The target was a bacterial lectin.

Target sequence: MALTVIRTARPSPAWQESYVRVKKGQRLVIDGEGAWSPDLQNRTGWCGADGLPKTPGSNDYLLPGTNIGALIAKIGNTVFAVGSRYDNPAPDDGVIFLAMNESPHNNNQAGSLLAQIIIFDDK

Starting binder sequence: EFTYVFTDNTPESRKAARDSVLRNAFEQIQEYYDEGDYESLLDAIDALAKSPSFRRVLREALGV

This is the structural model for those sequences.
Amino acid sequence: MALTVIRTARPSPAWQESYVRVKKGQRLVIDGEGAWSPDLQNRTGWCGADGLPKTPGSNDYLLPGTNIGALIAKIGNTVFAVGSRYDNPAPDDGVIFLAMNESPHNNNQAGSLLAQIIIFDDK
Amino acid sequence: EFTYVFTDNTPESRKAARDSVLRNAFEQIQEYYDEGDYESLLDAIDALAKSPSFRRVLREALGV
């Protein structure tokens, strides 16, 4: 048995509540489809959910070391990379939040992704 | 709040998300063209055309 939810992920460093709760260890799948841009002006910035290839964010980004523009998630106190597909146990308890791996000081983003969230019962 | 609803993967919810993806991309392409920023326009078109996930969203919308 699985719960499936569709969300629009905005290209924003502001955490976007999915209104879906998960328990640590539940199998969690998150897919990101479409394209968005972390920066319209100074770069070829349109990318998929995996973000800009080989372009890790600095410590000013929500998830340092993960590519700028990547789809990321937060559950409880754990922030993790999603990319085009995450398929692992949930790393924490709580509501799933989505964001773009981006600096909170930047504001030149565009686009959106279709995010599909699937949570499996473990009986 | 969904007390007993275990999914909102409805045709309507998928359409809304899909339309948002397409609308936001195409509106920005139009803006590049209107502003005369043709380098960004070409780069955006190239990135979208090469994106398997964007192409999948577009194909679903077109029914192909």

All structures and effects on binding described here came from computational prediction, not from laboratory measurement.

The first step, A44Y in helix 2 of the binder, seemed from the prediction to be unfavorable to binding. Neither the starting design nor this variant could be placed reliably on the target, so no contacts were available to explain the difference. The starting sequence remained the working design.

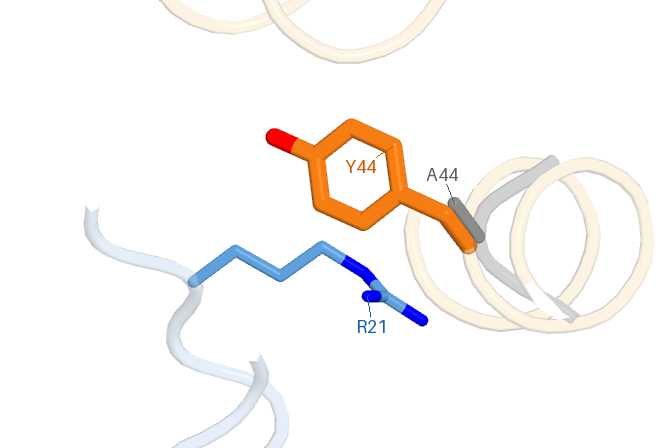
Close-up of A44Y with the old binder laid onto the new pose, showing the old side chain in gray, the new one in orange and target R21 in blue. Each close-up shows one of several predicted models, with close polar atoms joined by dashes; the discussion ignores those that don't recur across predictions.

For A47F, also in helix 2, the model expected binding to rise sharply. With alanine here, the binder's placement had been uncertain. With phenylalanine it took up a defined position, the new ring lying against target A35, W46 and C47. A large nonpolar side chain probably supplied an anchor on this patch that a methyl group could not. The swap entered the working design.

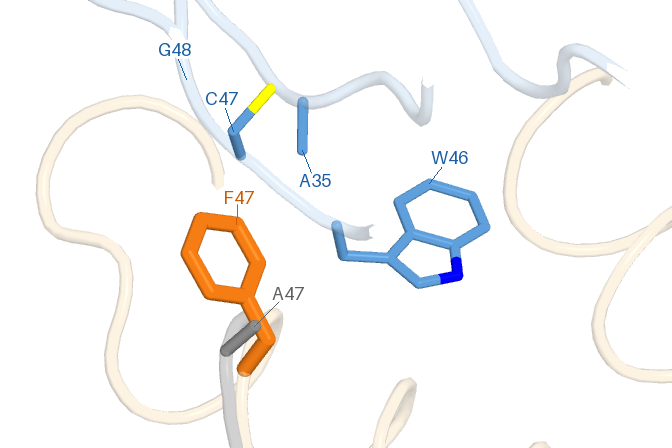
Close-up of A47F with target A35, W46, C47 and G48.

Adding A25L to helix 1 was predicted to make binding much weaker. The alanine had only grazed target W46 and G111, and with leucine the binder no longer had a reliable placement. The position may have had too little room for a larger side chain, and alanine was retained.

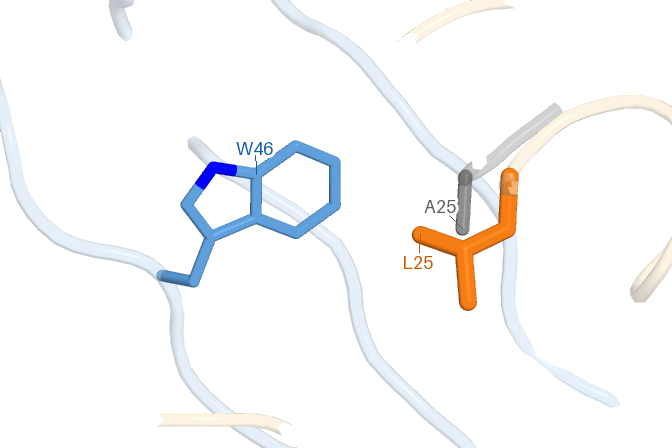
Close-up of A25L beside target W46.

If F47M was made, the binder was expected to bind the target less well. Phenylalanine had covered target A35, W46 and C47, whereas methionine reached only W46. Although both are hydrophobic, a narrow, flexible chain apparently fitted this patch less completely than a broad, rigid ring. Binder F47 stayed.

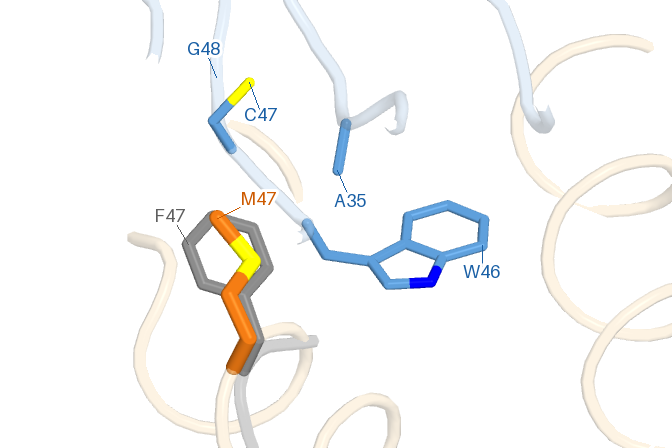
Close-up of F47M with target A35, W46, C47 and G48.

According to the prediction, V57L in helix 3 made the binder better at holding the target. Both side chains rested against target E33, and the contacts that changed lay elsewhere. Binder R14 left target I6, formed a salt bridge with target E33 and settled against target L114, while binder E60 no longer sat close to the like charge of E33. Leucine may therefore have helped indirectly, by improving the arrangement of charges around that glutamate. The swap was carried forward.

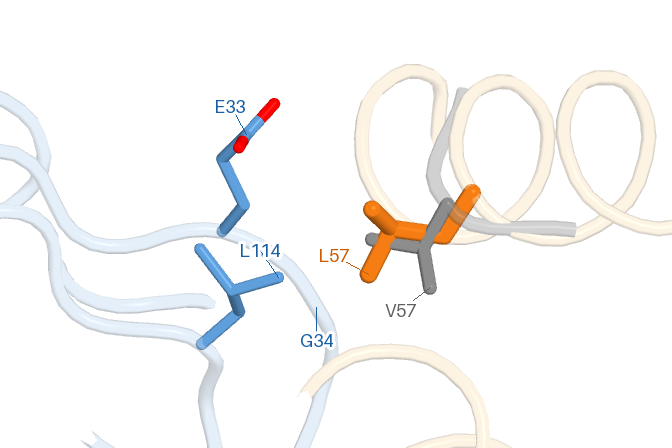
Close-up of V57L with target E33, G34 and L114.

As a result of E1D, at the binder's N-terminus, predicted affinity decreased. The glutamate had lain against target K123, but the shorter aspartate found no lasting partner. The loss of that contact may have contributed, since the charge itself was unchanged. The working design was left as it was.

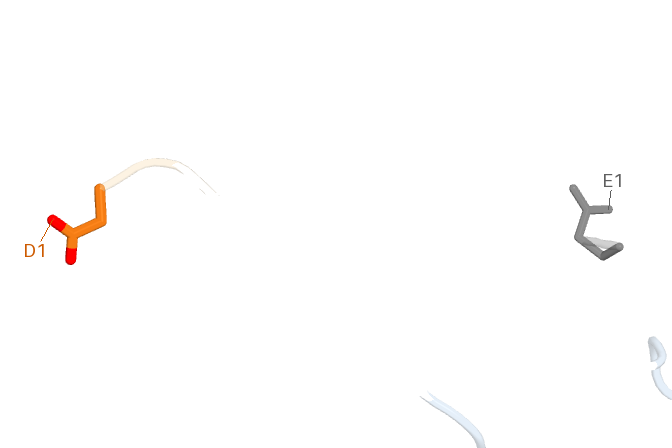
Close-up of E1D with the old binder laid onto the new pose and no target residue near enough to be drawn.

Placed together in the working design, E1D, F2E and Q28K seemed favorable to modelled binding. The first two swaps removed the binder's contact with target K123 and its faint one with target D121. In helix 1, K28 lay against target W46 and A110, as the glutamine had. Elsewhere, binder Y32 gained packing against target W46, binder D43 a hydrogen bond to that residue's backbone, and binder F47 a contact with target G48. Binder V21 and L48 lost their packing against target S112 and W46, respectively. A closer fit around the tryptophan's loop may have accounted for the gain, but no single swap could be credited. All three were kept.

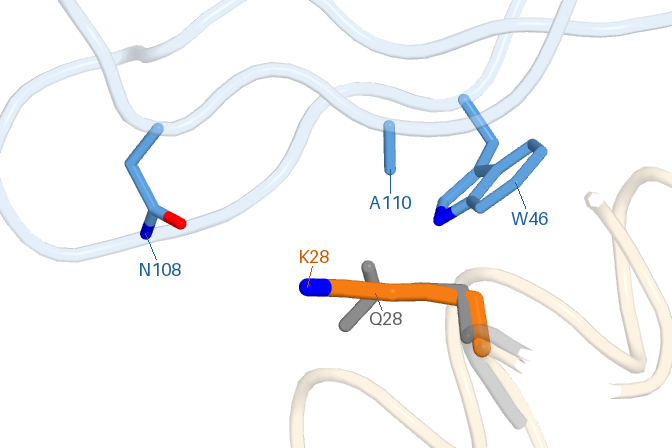
Close-up of Q28K with target W46, N108 and A110.

For F54L in helix 3, the model expected binding to fall steeply. Direct contacts explained little, as phenylalanine had only brushed target A35 and leucine only brushed target G34. However, binder D43 lost its hydrogen bonds to target T44 and the W46 backbone, and binder F47 lost target G48, although binder V21 regained target S112. The ring at position 54 may have supported helix 2 against the target, and it was retained.

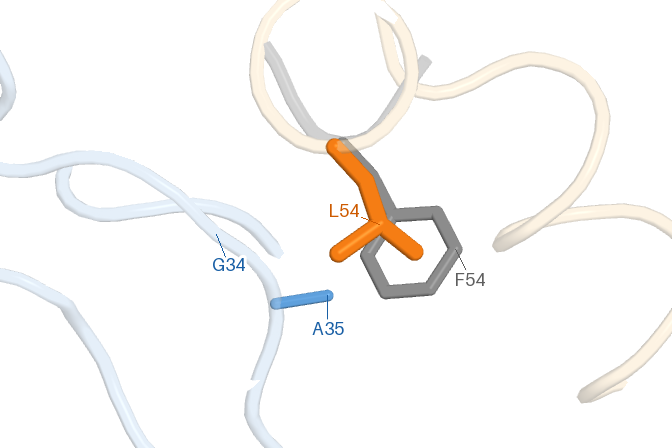
Close-up of F54L with target G34 and A35.

Adding R14Y to helix 1 was predicted to weaken binding. Tyrosine preserved the packing against target L114 but, being uncharged, could not replace the salt bridge to target E33. Binder D43 also lost its hydrogen bonds and binder Y32 its contact with target T44. New packing by binder V21, D43 and L48 apparently did not compensate, and the swap was dropped.

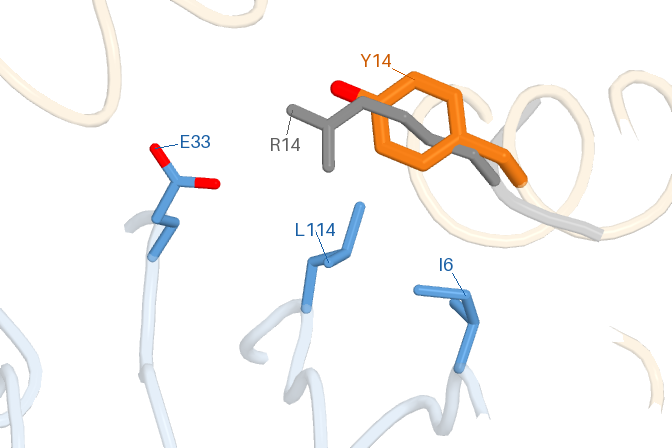
Close-up of R14Y with target I6, E33 and L114.

With T3D in its N-terminal loop, the binder was expected to bind far worse. Threonine had made no persistent contact with the target. Aspartate only skimmed target R21, and the binder as a whole adopted a different pose. The added negative charge may have favored that arrangement, but the local contacts did not explain so large a loss. Threonine was kept.

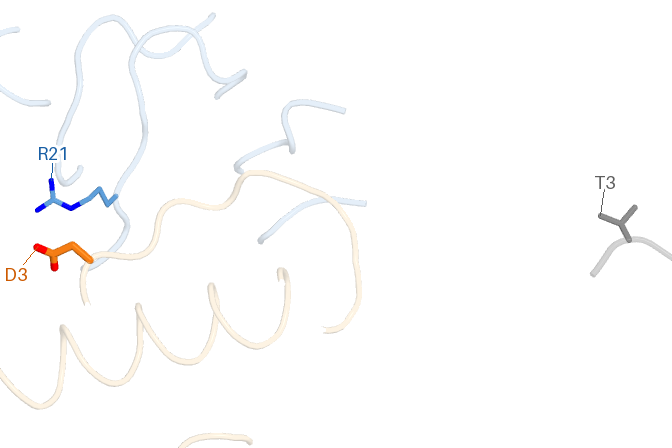
Close-up of T3D and target R21, with the old binder laid onto the new pose.

According to the prediction, D8M, R14Y and L57H together made the binder much worse at holding the target. In the binder's loop, D8 had lightly touched target T4 and V5, whereas M8 formed a backbone-to-backbone hydrogen bond with T4. Binder Y14 lay against target I6 and L114 but lacked the arginine's salt bridge to target E33. Binder H57 kept the leucine's packing against E33, hydrogen-bonded to it and also reached target L114. These additions may not have offset the lost charge pair, though the blame could not be apportioned among the swaps. None was adopted.

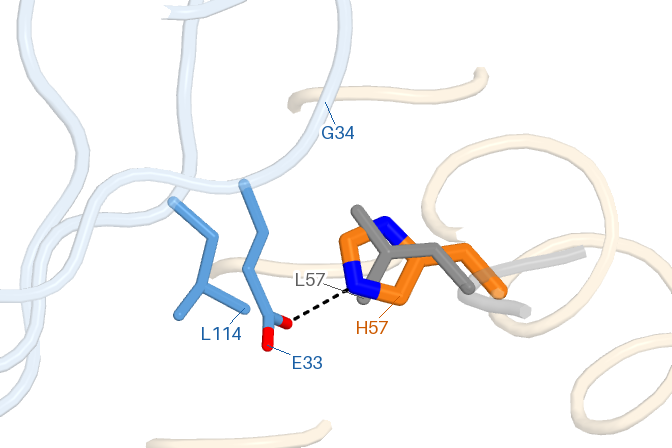
Close-up of L57H with target E33, G34 and L114.

As a result of L48Y in helix 2, computed affinity decreased greatly. Leucine had sat just within reach of target A35 and W46, and tyrosine pressed against both. The binder shifted, its Y32 losing packing against target T44 and W46 and its D43 losing the hydrogen bond to T44. The bulkier ring seemed to gain its own contacts at the expense of the surrounding fit, and leucine stayed.

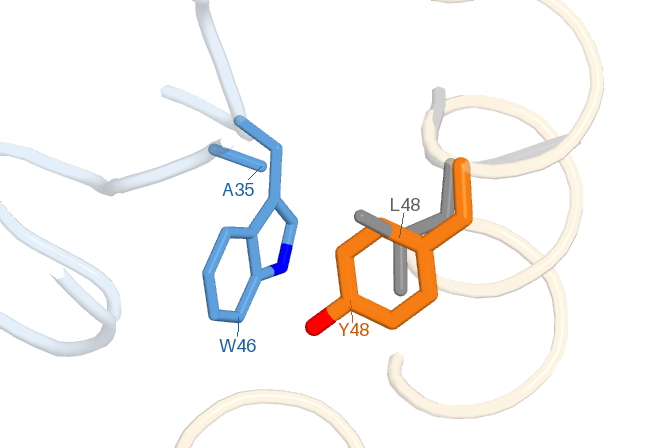
Close-up of L48Y with target A35 and W46.

The next step combined V5L, R18F and R56E, which appeared strongly unfavorable to predicted binding. Beforehand, binder V5 had no stable target partner, binder R18 had marginal contact with target L114, and binder R56 formed a salt bridge with target E33. Afterward, the complex could not be modelled with confidence. Reversing a charge beside E33 was a plausible cause, but R56E was not tested alone. The set was discarded.

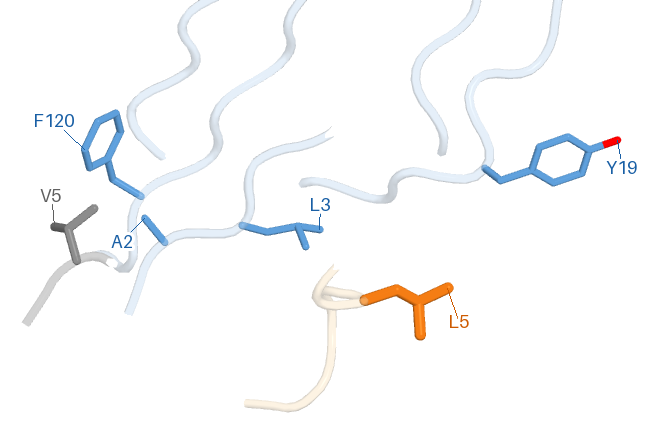
Close-up of V5L with target A2, L3, Y19 and F120, the variant laid onto the earlier design's pose.

For L48P, the model expected a large fall in binding. The leucine's light contact with target A35 and W46 disappeared, and the binder moved. Binder Y32 lost both its packing and its hydrogen bond with target W46, and binder D43 lost its bond to that residue's backbone. Proline lacks the amide hydrogen that a helix relies on, so it probably distorted helix 2. The working design was unchanged.

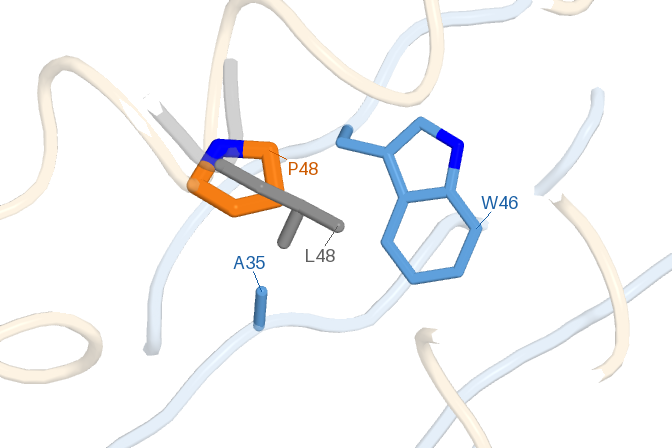
Close-up of L48P with target A35 and W46.

Adding Y4L to the N-terminal loop was predicted to leave binding about the same. Tyrosine had made only glancing contact with target M1 and A2, and leucine made none that persisted, suggesting that this side chain contributed little to the interface. The swap was not carried forward.

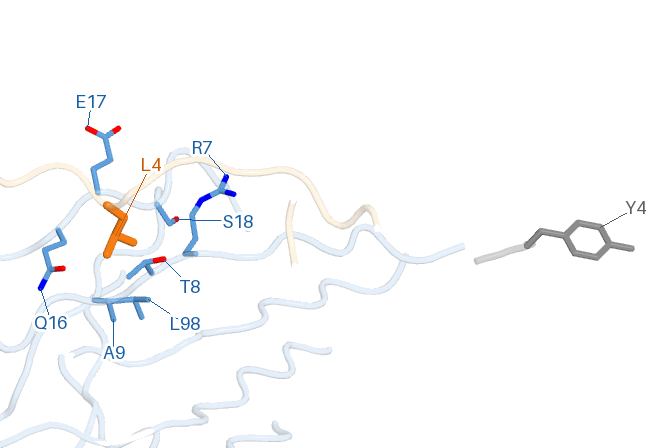
Close-up of Y4L with the old binder laid onto the new pose, showing target R7, T8, A9, Q16, E17, S18 and L98.

If T3D, N24V and F47L were made together, the binder was expected to bind far less well. Binder position 3 had no lasting contact before or after. In helix 1, V24 stayed against target G111 but could not form the asparagine's hydrogen bond to target S112. Binder L47 held target W46 and C47 but gave up A35 and G48. Binder Y32 lost its packing and D43 its hydrogen bond with target T44, while binder F54 gained packing against target G34. The missing polar bonds and smaller anchor may both have mattered, but T3D had also fared poorly alone. All three were set aside.

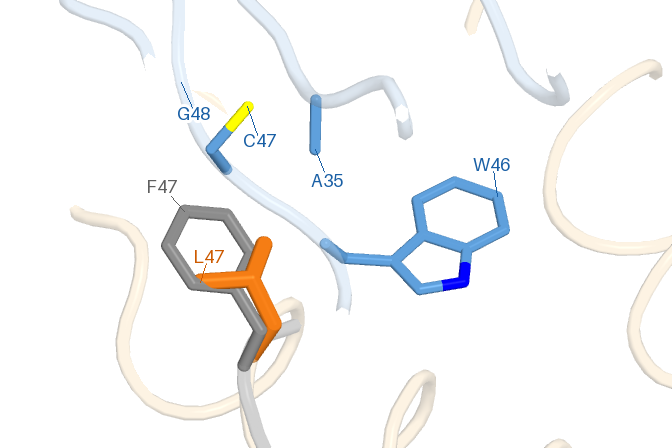
Close-up of F47L with target A35, W46, C47 and G48.

According to the prediction, N9S, R14K and D43T jointly made the binder worse at holding the target. Binder N9 had paired backbone to backbone with target T4 and lain against T4 and I6. Serine still touched T4 and hydrogen-bonded to its backbone, but lost I6. Binder K14, despite its positive charge, lost the salt bridge to target E33 and only grazed target I6 and L114. Binder T43 replaced the aspartate's hydrogen bonds to target T44 and W46 with faint contact. Binder F47 also lost target G48, while binder V21 and F54 gained target S112 and G34. The lost polar interactions probably contributed, and none of the swaps was kept.

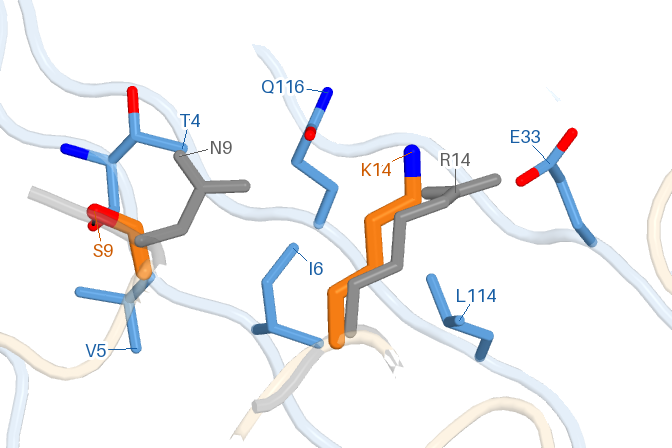
Close-up of N9S and R14K with target T4, V5, I6, E33, L114 and Q116.

The best design overall was the one from the seventh step. It carried E1D, F2E, Q28K, A47F and V57L, had a confidently modelled interface and was predicted to bind far better than the start.

Final binder sequence: DETYVFTDNTPESRKAARDSVLRNAFEKIQEYYDEGDYESLLDAIDFLAKSPSFRRLLREALGV

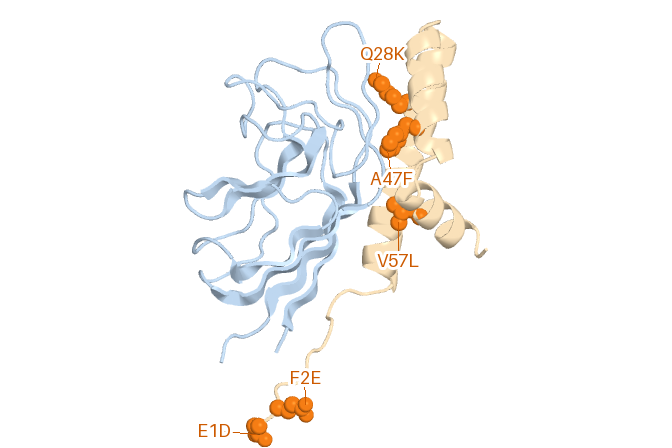
The whole final complex, with the target in pale blue, the binder in pale orange and the side chains that differ from the start as orange spheres.

Against this target, the predictions favored a broad aromatic side chain at binder position 47, where phenylalanine covered target A35, W46, C47 and G48 and outperformed alanine and methionine. Binder K28, Y32 and A44 also packed around target W46, with hydrogen bonds to its loop from binder Y32 and D43. Target E33 was best matched by arginines at binder positions 14 and 56, with leucine at 57. Nonpolar binder A17 and V21 covered target L114, while polar binder N24 bonded to target S112 and the backbone of binder N9 paired with target T4.

The predictions argued against enlarging binder A25, replacing binder L48 with tyrosine or proline, exchanging binder F54 for leucine, placing aspartate at binder position 3, or giving up salt bridges to target E33. Several of these positions hardly touched the target, so sparse contact did not mean that a residue could be changed freely.